# Editing a minibinder against FliJ

The target is the flagellar protein FliJ from Candidatus Koribacter versatilis.

Target sequence: MTHFRFRLEAVRNVRELQMHAEENALAALFGQRTHLLSLVVRVQMQCDELSRRMYESEVGGAPAAQLQFVESQRIALRRAAAEIQSTIEDLNRAISLQQEKYMSARRESEKLERLRATELAAWHKQLERRDQAAVDELFLMRLGARSKR

Starting binder: MSESAEIFLEAALVIYQRRRRRDDDGDDDGDDGRDQIRDLFSFAESLMRSNPSSPRAARMARRMMRAL

Modelled complex:
């Protein structure tokens, strides 16, 4: 009556929630990629450290079992680095797809925001017309009452 | 020391999660992946025995044992 009501308010709320859900999913993927990039660096640094330990142990005459243990660790970490790098590449593809989902949801939310703004403006204009018509009616009633008089 | 065990556990988790996605897609070459995960976990366990003061590494190891 004297309050604006947007007929698609429930749809607008759903579209906004969907947009935020896609945005949160995208942020989670970015966080995962950041973590994996940091992990790859740390794995590579550990491999370098194990290489240094192998050299020092060989010079120091360490037992063969100790050297084999360090070498096994190095091999396992190099293989893991390759797998982590492949996972980062998969994640980059998932990020690209999620970016498209977010942009699509954002566009749908923005469409309803624009529609709401248009209907709000039209509602304000109609309210002004009703107020003016009420004033005009009261004036005409006074004219009619005076002419009887 | 505790950072070394964490690196092996984090790497194992990444490979485990990647292997699970492959299994869901029907790719069945996971024997090498399972061995890789086991090796990384074994290295982490060995390092934690040498330095048991890392509660984060212990929590990660328990989570991985539950998942395996």
């Amino acid at each position: 009556m004297t309050h604006f009501r947007f007929r698609l308010e429930a749809v607008r709320n759903v579209r906004e929630l969907q947009m935020h859900a896609e945005e949160n999913a995208l942020a989670a993927l970015f966080g995962q990629r950041t973590h994996l990039l940091s992990l790859v660096v740390r794995v590579q640094m550990q491999c370098d450290e194990l290489s240094r330990r192998m050299y020092e142990s060989e010079v120091g005459g360490a037992p063969a079992a100790q050297l084999q243990f360090v070498e096994s660790q190095r091999i396992a970490l190099r293989r893991a680095a390759a797998e982590i790098q492949s996972t980062i590449e998969d994640l980059n593809r998932a990020i690209s797809l999620q970016q498209e989902k977010y942009m699509s949801a954002r566009r749908e939310s923005e469409k309803l925001e624009r529609l709401r703004a248009t209907e709000l403006a039209a509602w304000h204009k109609q309210l002004e017309r009703r107020d003016q018509a009420a004033v005009d009616e009261l004036f005409l009633m006074r004219l009619g009452a005076r002419s009887k008089r | 020391m505790s950072e070394s065990a964490e690196i092996f556990l984090e790497a194992a988790l990444v490979i485990y999660q990647r292997r699970r996605r492959r299994d869901d897609d029907g790719d069945d070459d996971g024997d090498d992946g399972r061995d890789q995960i086991r090796d990384l976990f074994s290295f982490a366990e060995s390092l934690m025995r040498s330095n048991p003061s890392s509660p984060r590494a212990a929590r990660m190891a328990r989570r991985m044992m539950r998942a395996l």

All structures and changes in binding described here were computed, not measured.

1. E10K+I15Q+R22K+S46P. The binder's Glu10 formed a salt bridge with target Arg42, and Ile15 packed against target Ala80 and Glu83. Arg22 had no steady contact, and Ser46 only grazed the target. Predicted affinity fell sharply, leaving no reliable pose. Lysine facing arginine and proline inside a helix are both plausible causes.

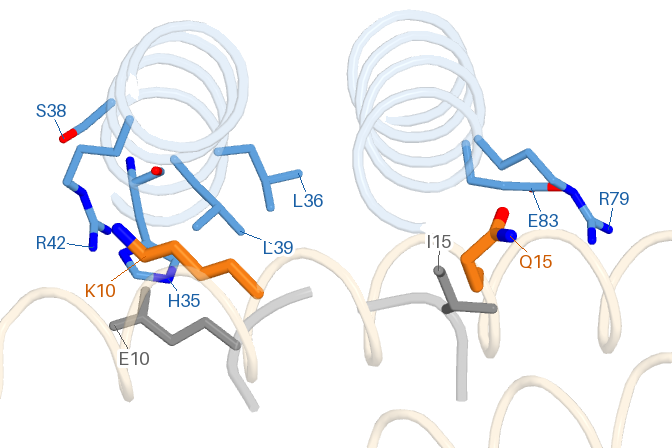
I15Q and E10K overlaid on the earlier pose near target Leu39, Arg42 and Glu83, with old side chains gray, new ones orange and target residues blue. In every panel, a dashed line is a polar contact in that particular model; the discussion ignores those that don't recur across predictions.

2. F8G+D32S+L40Y. The binder's Phe8 rested on target Gln73 and Leu77, Leu40 rested on target Ala76 and Ala80, and Asp32 had no steady partner. The edits were predicted to weaken binding greatly, and no dependable pose emerged. Glycine removes a large hydrophobic surface, while tyrosine may be too bulky against the alanines.

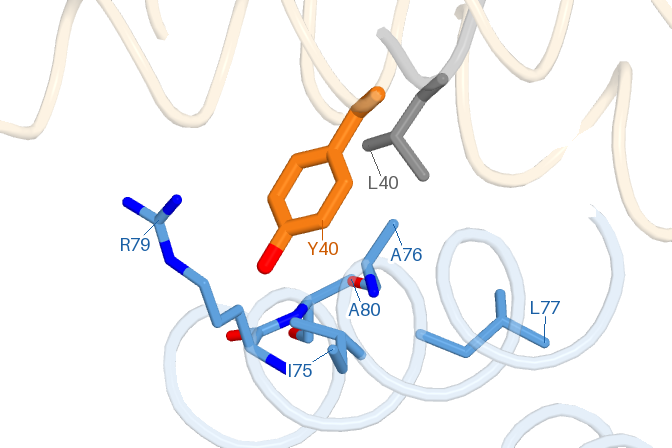
L40Y overlaid on the earlier pose near target Ala76 and Ala80.

3. I15V+Q36L+F43R+M65A. Binder Ile15 lay against target Ala80 and Glu83, Gln36 skimmed Arg79, Ala80 and Glu83, and Phe43 covered Phe69, Ser72, Gln73 and Ala76. The binder's Met65 was off the interface. Predicted affinity fell. Val15 kept its partners and Leu36 packed on target Ala76 and Arg79, but Arg43, despite hydrogen bonding to target Ser72, lost Phe69 and Ala76. Giving up the aromatic ring probably cost the most.

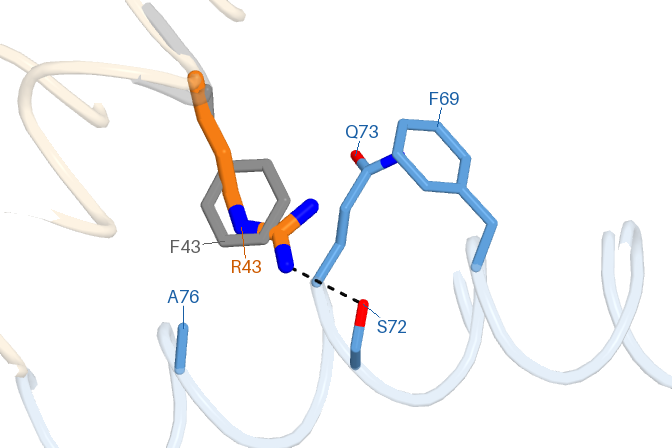
F43R beside target Phe69, Ser72, Gln73 and Ala76.

4. F8V+R22Y+L47N. Binder Phe8 packed on target Gln73 and Leu77, Leu47 brushed that same Gln73, and Arg22 had no lasting contact. The combination was predicted to destabilize the complex severely, with no trustworthy pose. Valine may be too short to replace the ring, though the other edits could share the blame.

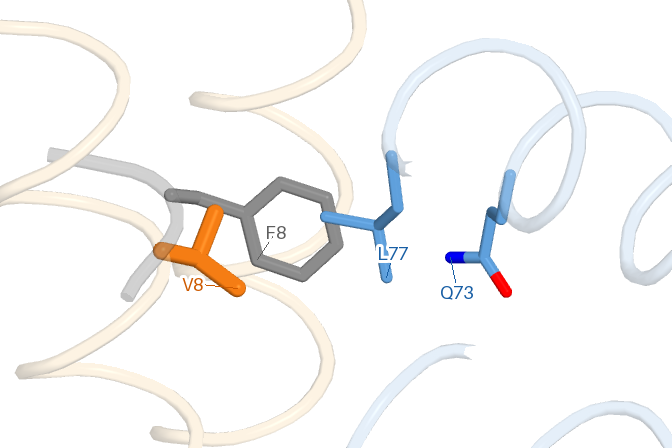
F8V near target Gln73 and Leu77.

5. G33T+Q36L. In the binder's second helix, Gly33 had no steady contact and Gln36 lightly met target Arg79, Ala80 and Glu83. The pair was predicted to strengthen binding, and this became the best design so far. Leu36 packed on target Ala76 and Arg79 and Thr33 grazed Glu83, although binder Val14 lost target Ile84. Leucine probably suits the alanine and the hydrocarbon stem of the arginine.

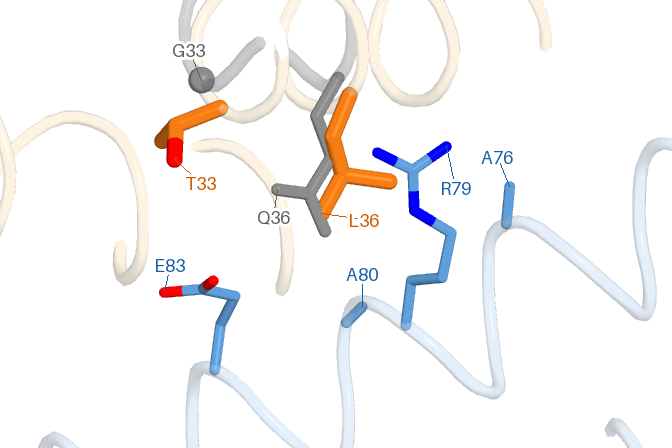
Q36L and G33T beside target Ala76, Arg79, Ala80 and Glu83.

6. F8Q+R21K+D32E+S46R. Binder Phe8 sat on target Gln73 and Leu77, Ser46 skimmed target Phe69, and Arg21 and Asp32 had no steady partners. Against design 5, predicted affinity dropped. Arg46 now packed on target Phe69, but Gln8 held only Leu77, and binder Ile7 and Leu40 each lost a partner. Replacing the ring with a polar amide may have loosened the surrounding packing.

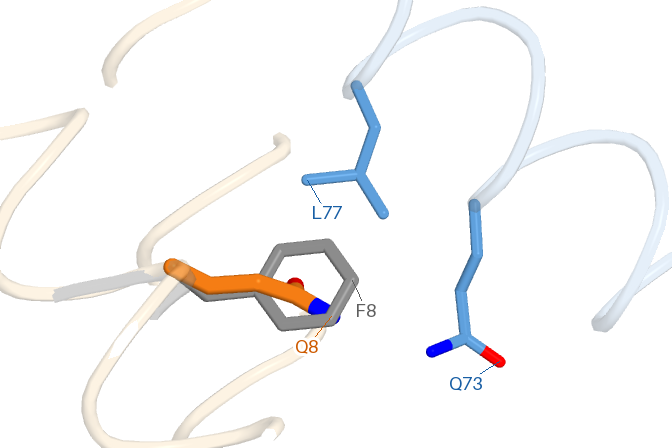
F8Q near target Gln73 and Leu77.

7. T33R+L40H. The binder's Thr33 just reached target Glu83, while Leu40 covered target Ala76 and Ala80. These edits were predicted to weaken binding substantially. Yet Arg33 gained a salt bridge to target Glu83, and His40 still met both alanines. Binder Val14 regained target Ile84, while Arg18 lost packing on Thr87. The contacts explain little, though polar histidine may suit the alanine patch poorly.

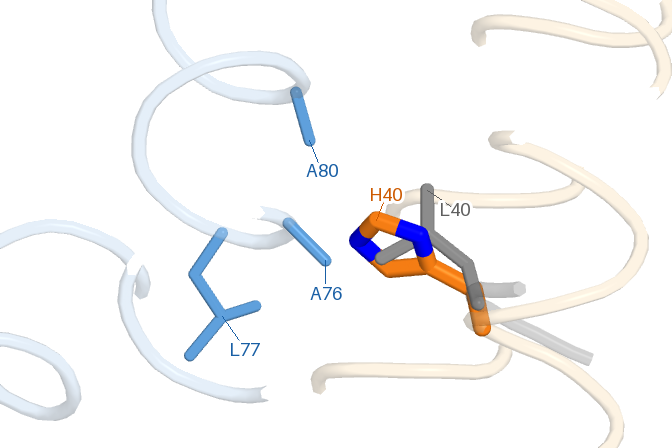
L40H beside target Ala76, Leu77 and Ala80.

8. E10A+A11H+R18K+F43M. Binder Glu10 paired with target Arg42, Arg18 paired with Glu83 and Asp90, Ala11 lay close to Leu39, Ala80 and Ile84, and Phe43 covered the patch around Phe69. Predicted affinity plunged, and the binder had no convincing placement. With a salt bridge and an aromatic ring removed and a small residue enlarged, no single cause stood out.

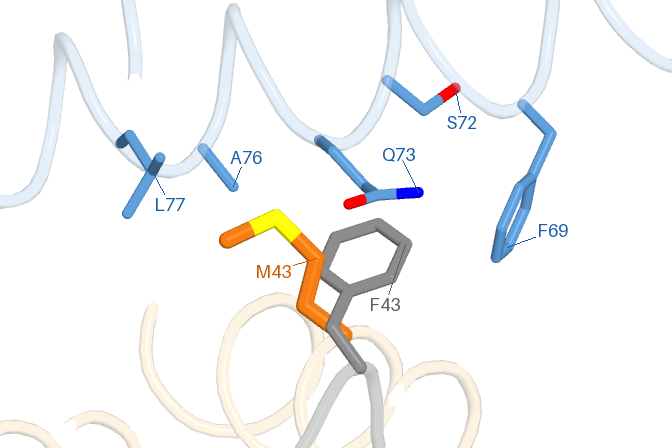
F43M overlaid on the earlier pose near target Phe69, Ser72, Gln73 and Ala76.

9. F8T+L40M. Binder Phe8 contacted target Gln73 and Leu77, and Leu40 contacted target Ala76 and Ala80. A large destabilization of the complex was predicted, without a reliable pose. Threonine offers much less hydrophobic surface than phenylalanine, and flexible methionine may fit less snugly than leucine.

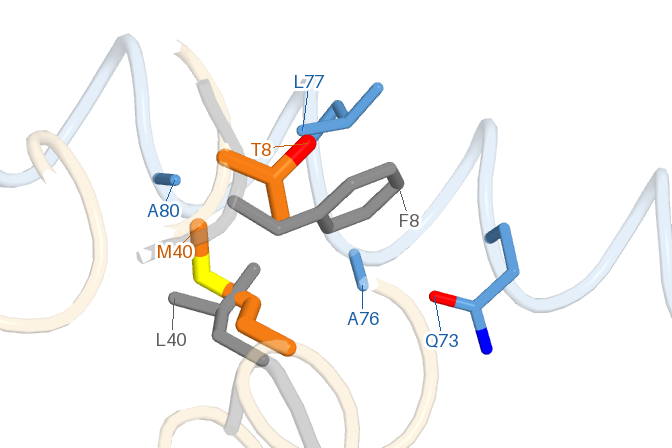
L40M and F8T near target Gln73, Ala76, Leu77 and Ala80.

10. A11L+R18F+L36F. The binder's Ala11 skimmed target Leu39, Ala80 and Ile84, its Arg18 bridged Glu83 and Asp90, and its Leu36 packed on Ala76 and Arg79. Binding was predicted to weaken sharply, and the pose was uncertain. Phenylalanine cannot form salt bridges, and extra bulk at binder positions 11 and 36 may have crowded the interface.

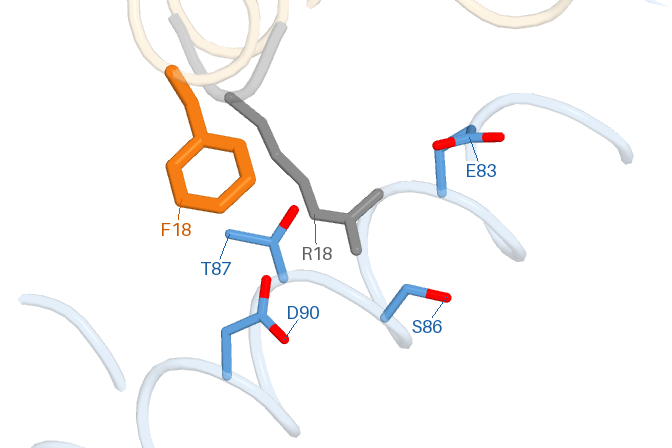
R18F overlaid on the earlier pose near target Glu83, Ser86, Thr87 and Asp90.

11. S4N+E10G+A11V+R18T. Binder Ser4 hydrogen bonded to target Gln46, Glu10 and Arg18 supplied the salt bridges, and Ala11 made only light contact. Predicted affinity fell steeply. Asn4 kept the hydrogen bond and Val11 packed on target Leu39, Ala80 and Ile84, but Gly10 and Thr18 scarcely reached the target. Losing the charge pairs, plus some packing by binder Ile7 and Leu40, likely outweighed the gains.

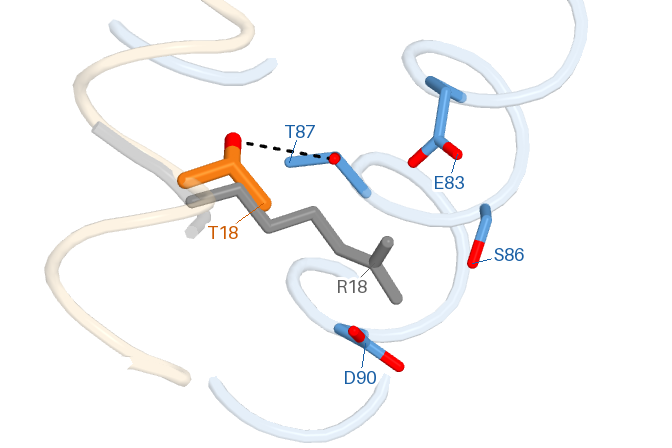
R18T near target Glu83, Ser86, Thr87 and Asp90.

12. S4A+E6S+I15V+A61H. Binder Ser4 hydrogen bonded to target Gln46, Ile15 packed on target Ala80 and Glu83, and Glu6 and Ala61 had no steady contacts. The set was predicted to stabilize the complex, replacing design 5 as the best design so far. Ala4 gave up the hydrogen bond and binder Arg18 lost target Thr87, while Val15 kept both partners. Binder Glu3 gained a salt bridge to target Arg42, and Val14 regained Ile84. The smaller Val15 may have let the helix settle differently, but no edit was isolated.

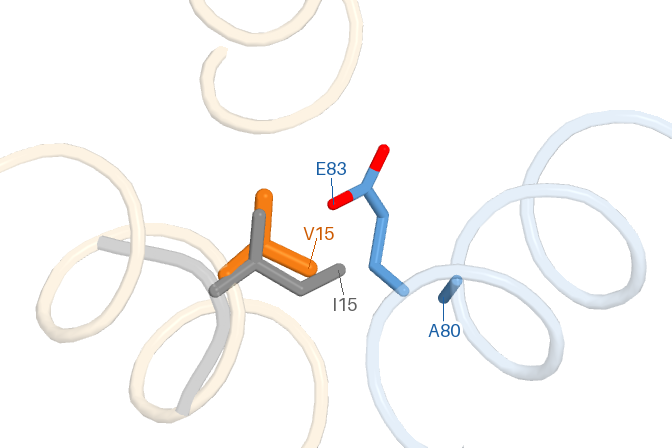
I15V beside target Ala80 and Glu83.

13. I7V+R21L+S42A. Binder Ile7 packed on target Arg42, Val43 and Gln46, Arg21 grazed target Thr87, and Ser42 had no steady partner. Predicted affinity was essentially unchanged, so design 12 stayed. Val7 lost target Gln46 and Leu21 made no steady contact, while binder Ser6 gained a hydrogen bond to target Arg42. Valine appeared sufficient at position 7.

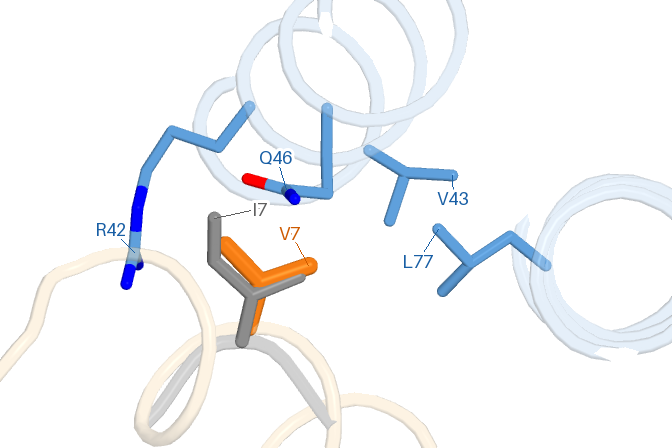
I7V near target Arg42, Val43 and Gln46.

14. E3K+F8H+R21T. Binder Glu3 paired with target Arg42, Phe8 packed on Gln73 and Leu77, and Arg21 brushed Thr87. The edits were predicted to weaken binding. The binder took a different pose, with His8 against target Ala80, Glu83 and Ile84, and Lys3 and Thr21 without steady contacts. The charge reversal or the more polar ring could have unsettled the original arrangement.

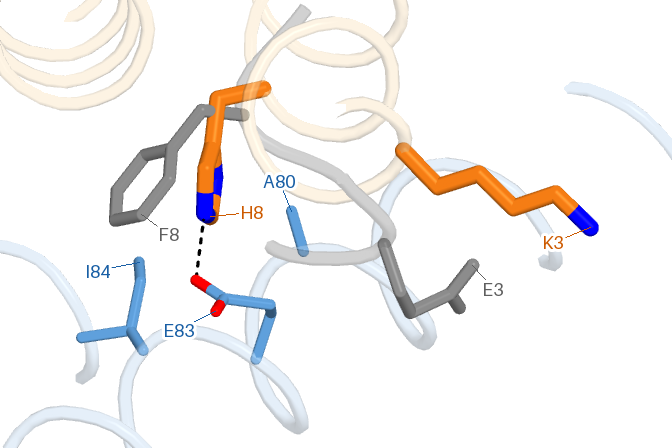
F8H and E3K, with the old binder overlaid on the new pose, near target Ala80, Glu83 and Ile84.

15. A11R+F43Y. Binder Ala11 lightly touched target Leu39, Ala80 and Ile84, and Phe43 spanned target Phe69, Ser72, Gln73 and Ala76. Predicted affinity dropped heavily, and no credible pose remained. A long, charged arginine in that hydrophobic spot was the likelier problem, though tyrosine's hydroxyl may also have interfered.

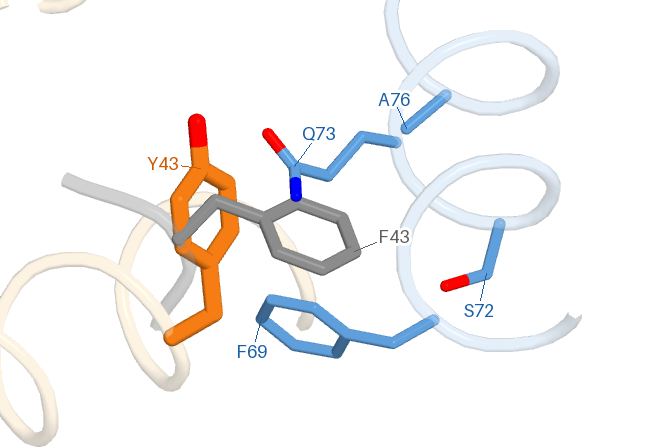
F43Y overlaid on the earlier pose near target Phe69, Ser72, Gln73 and Ala76.

16. I7V+A57T+A67L. Binder Ile7 met target Arg42, Val43 and Gln46, while Ala57 and Ala67, in the third helix, had no steady target contact. The trio was predicted to strengthen binding and became the best design so far. Val7 kept target Arg42 and Val43, binder Glu10 gained a hydrogen bond to target His35, and Glu3 lost its salt bridge. Since I7V also appeared in the neutral design 13, the third-helix edits may have helped indirectly, although neither reached the target.

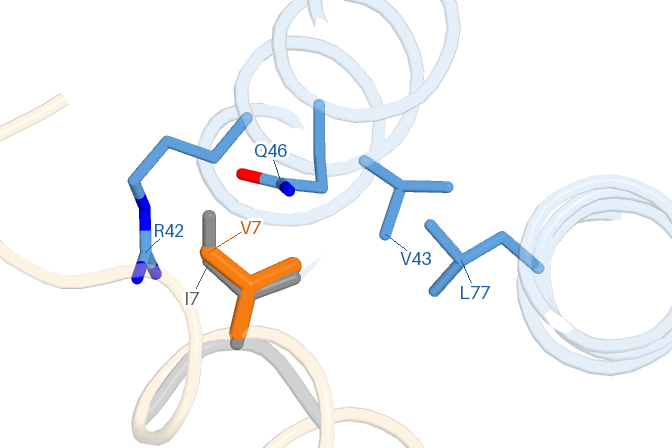
I7V near target Arg42, Val43 and Gln46.

17. I37A+N51G. Neither Ile37, in the binder's second helix, nor Asn51, in a loop, had a steady target contact. The pair was predicted to destabilize the complex and was not kept. The replacements made no steady contacts either, so any explanation is indirect, perhaps poorer packing within the binder.

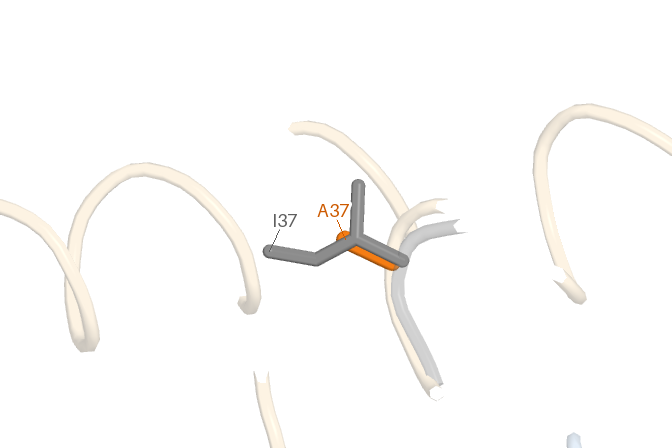
I37A, with no target residue close enough to be drawn.

Design 16 was the best overall, with a confidently modelled interface and much stronger predicted binding than the start. It carried S4A+E6S+I7V+I15V+G33T+Q36L+A57T+A61H+A67L.

Final binder: MSEAASVFLEAALVVYQRRRRRDDDGDDDGDDTRDLIRDLFSFAESLMRSNPSSPRTARMHRRMMRLL

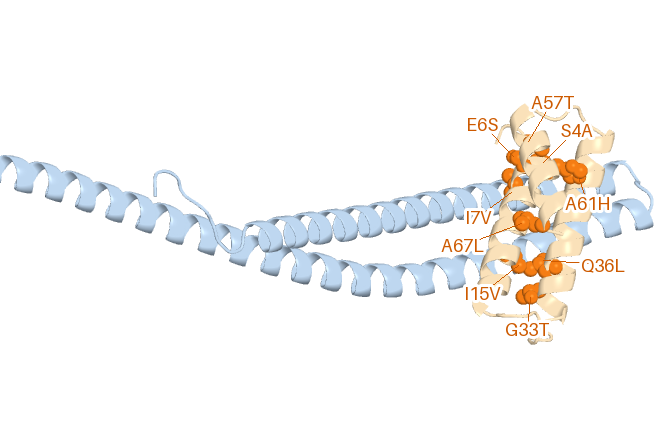
The final complex, with the target pale blue, the binder pale orange and side chains that differ from the start as orange spheres.

The predictions favor two binder helices laying hydrophobic side chains along FliJ's helices. Phenylalanine suits binder position 8, against target Gln73 and Leu77, and position 43, against target Phe69, Ser72, Gln73 and Ala76. Leucines at binder positions 36 and 40 cover target Ala76, Arg79 and Ala80. Valines suffice at binder positions 7, 14 and 15, and position 11 seems best left as alanine.

Matching charges flank this core. Binder Glu10 pairs with target Arg42, and binder Arg18 with target Glu83 and Asp90. In the final model, binder Arg22 also bridges to target Glu83, and the backbone of binder Asp32 hydrogen bonds to target Arg79.

The predictions argue against removing the charges at binder positions 10 and 18, enlarging position 11, or replacing Phe8, Leu40 or Phe43, especially with polar residues. Because edits always came in groups, these preferences are inferences from recurring patterns.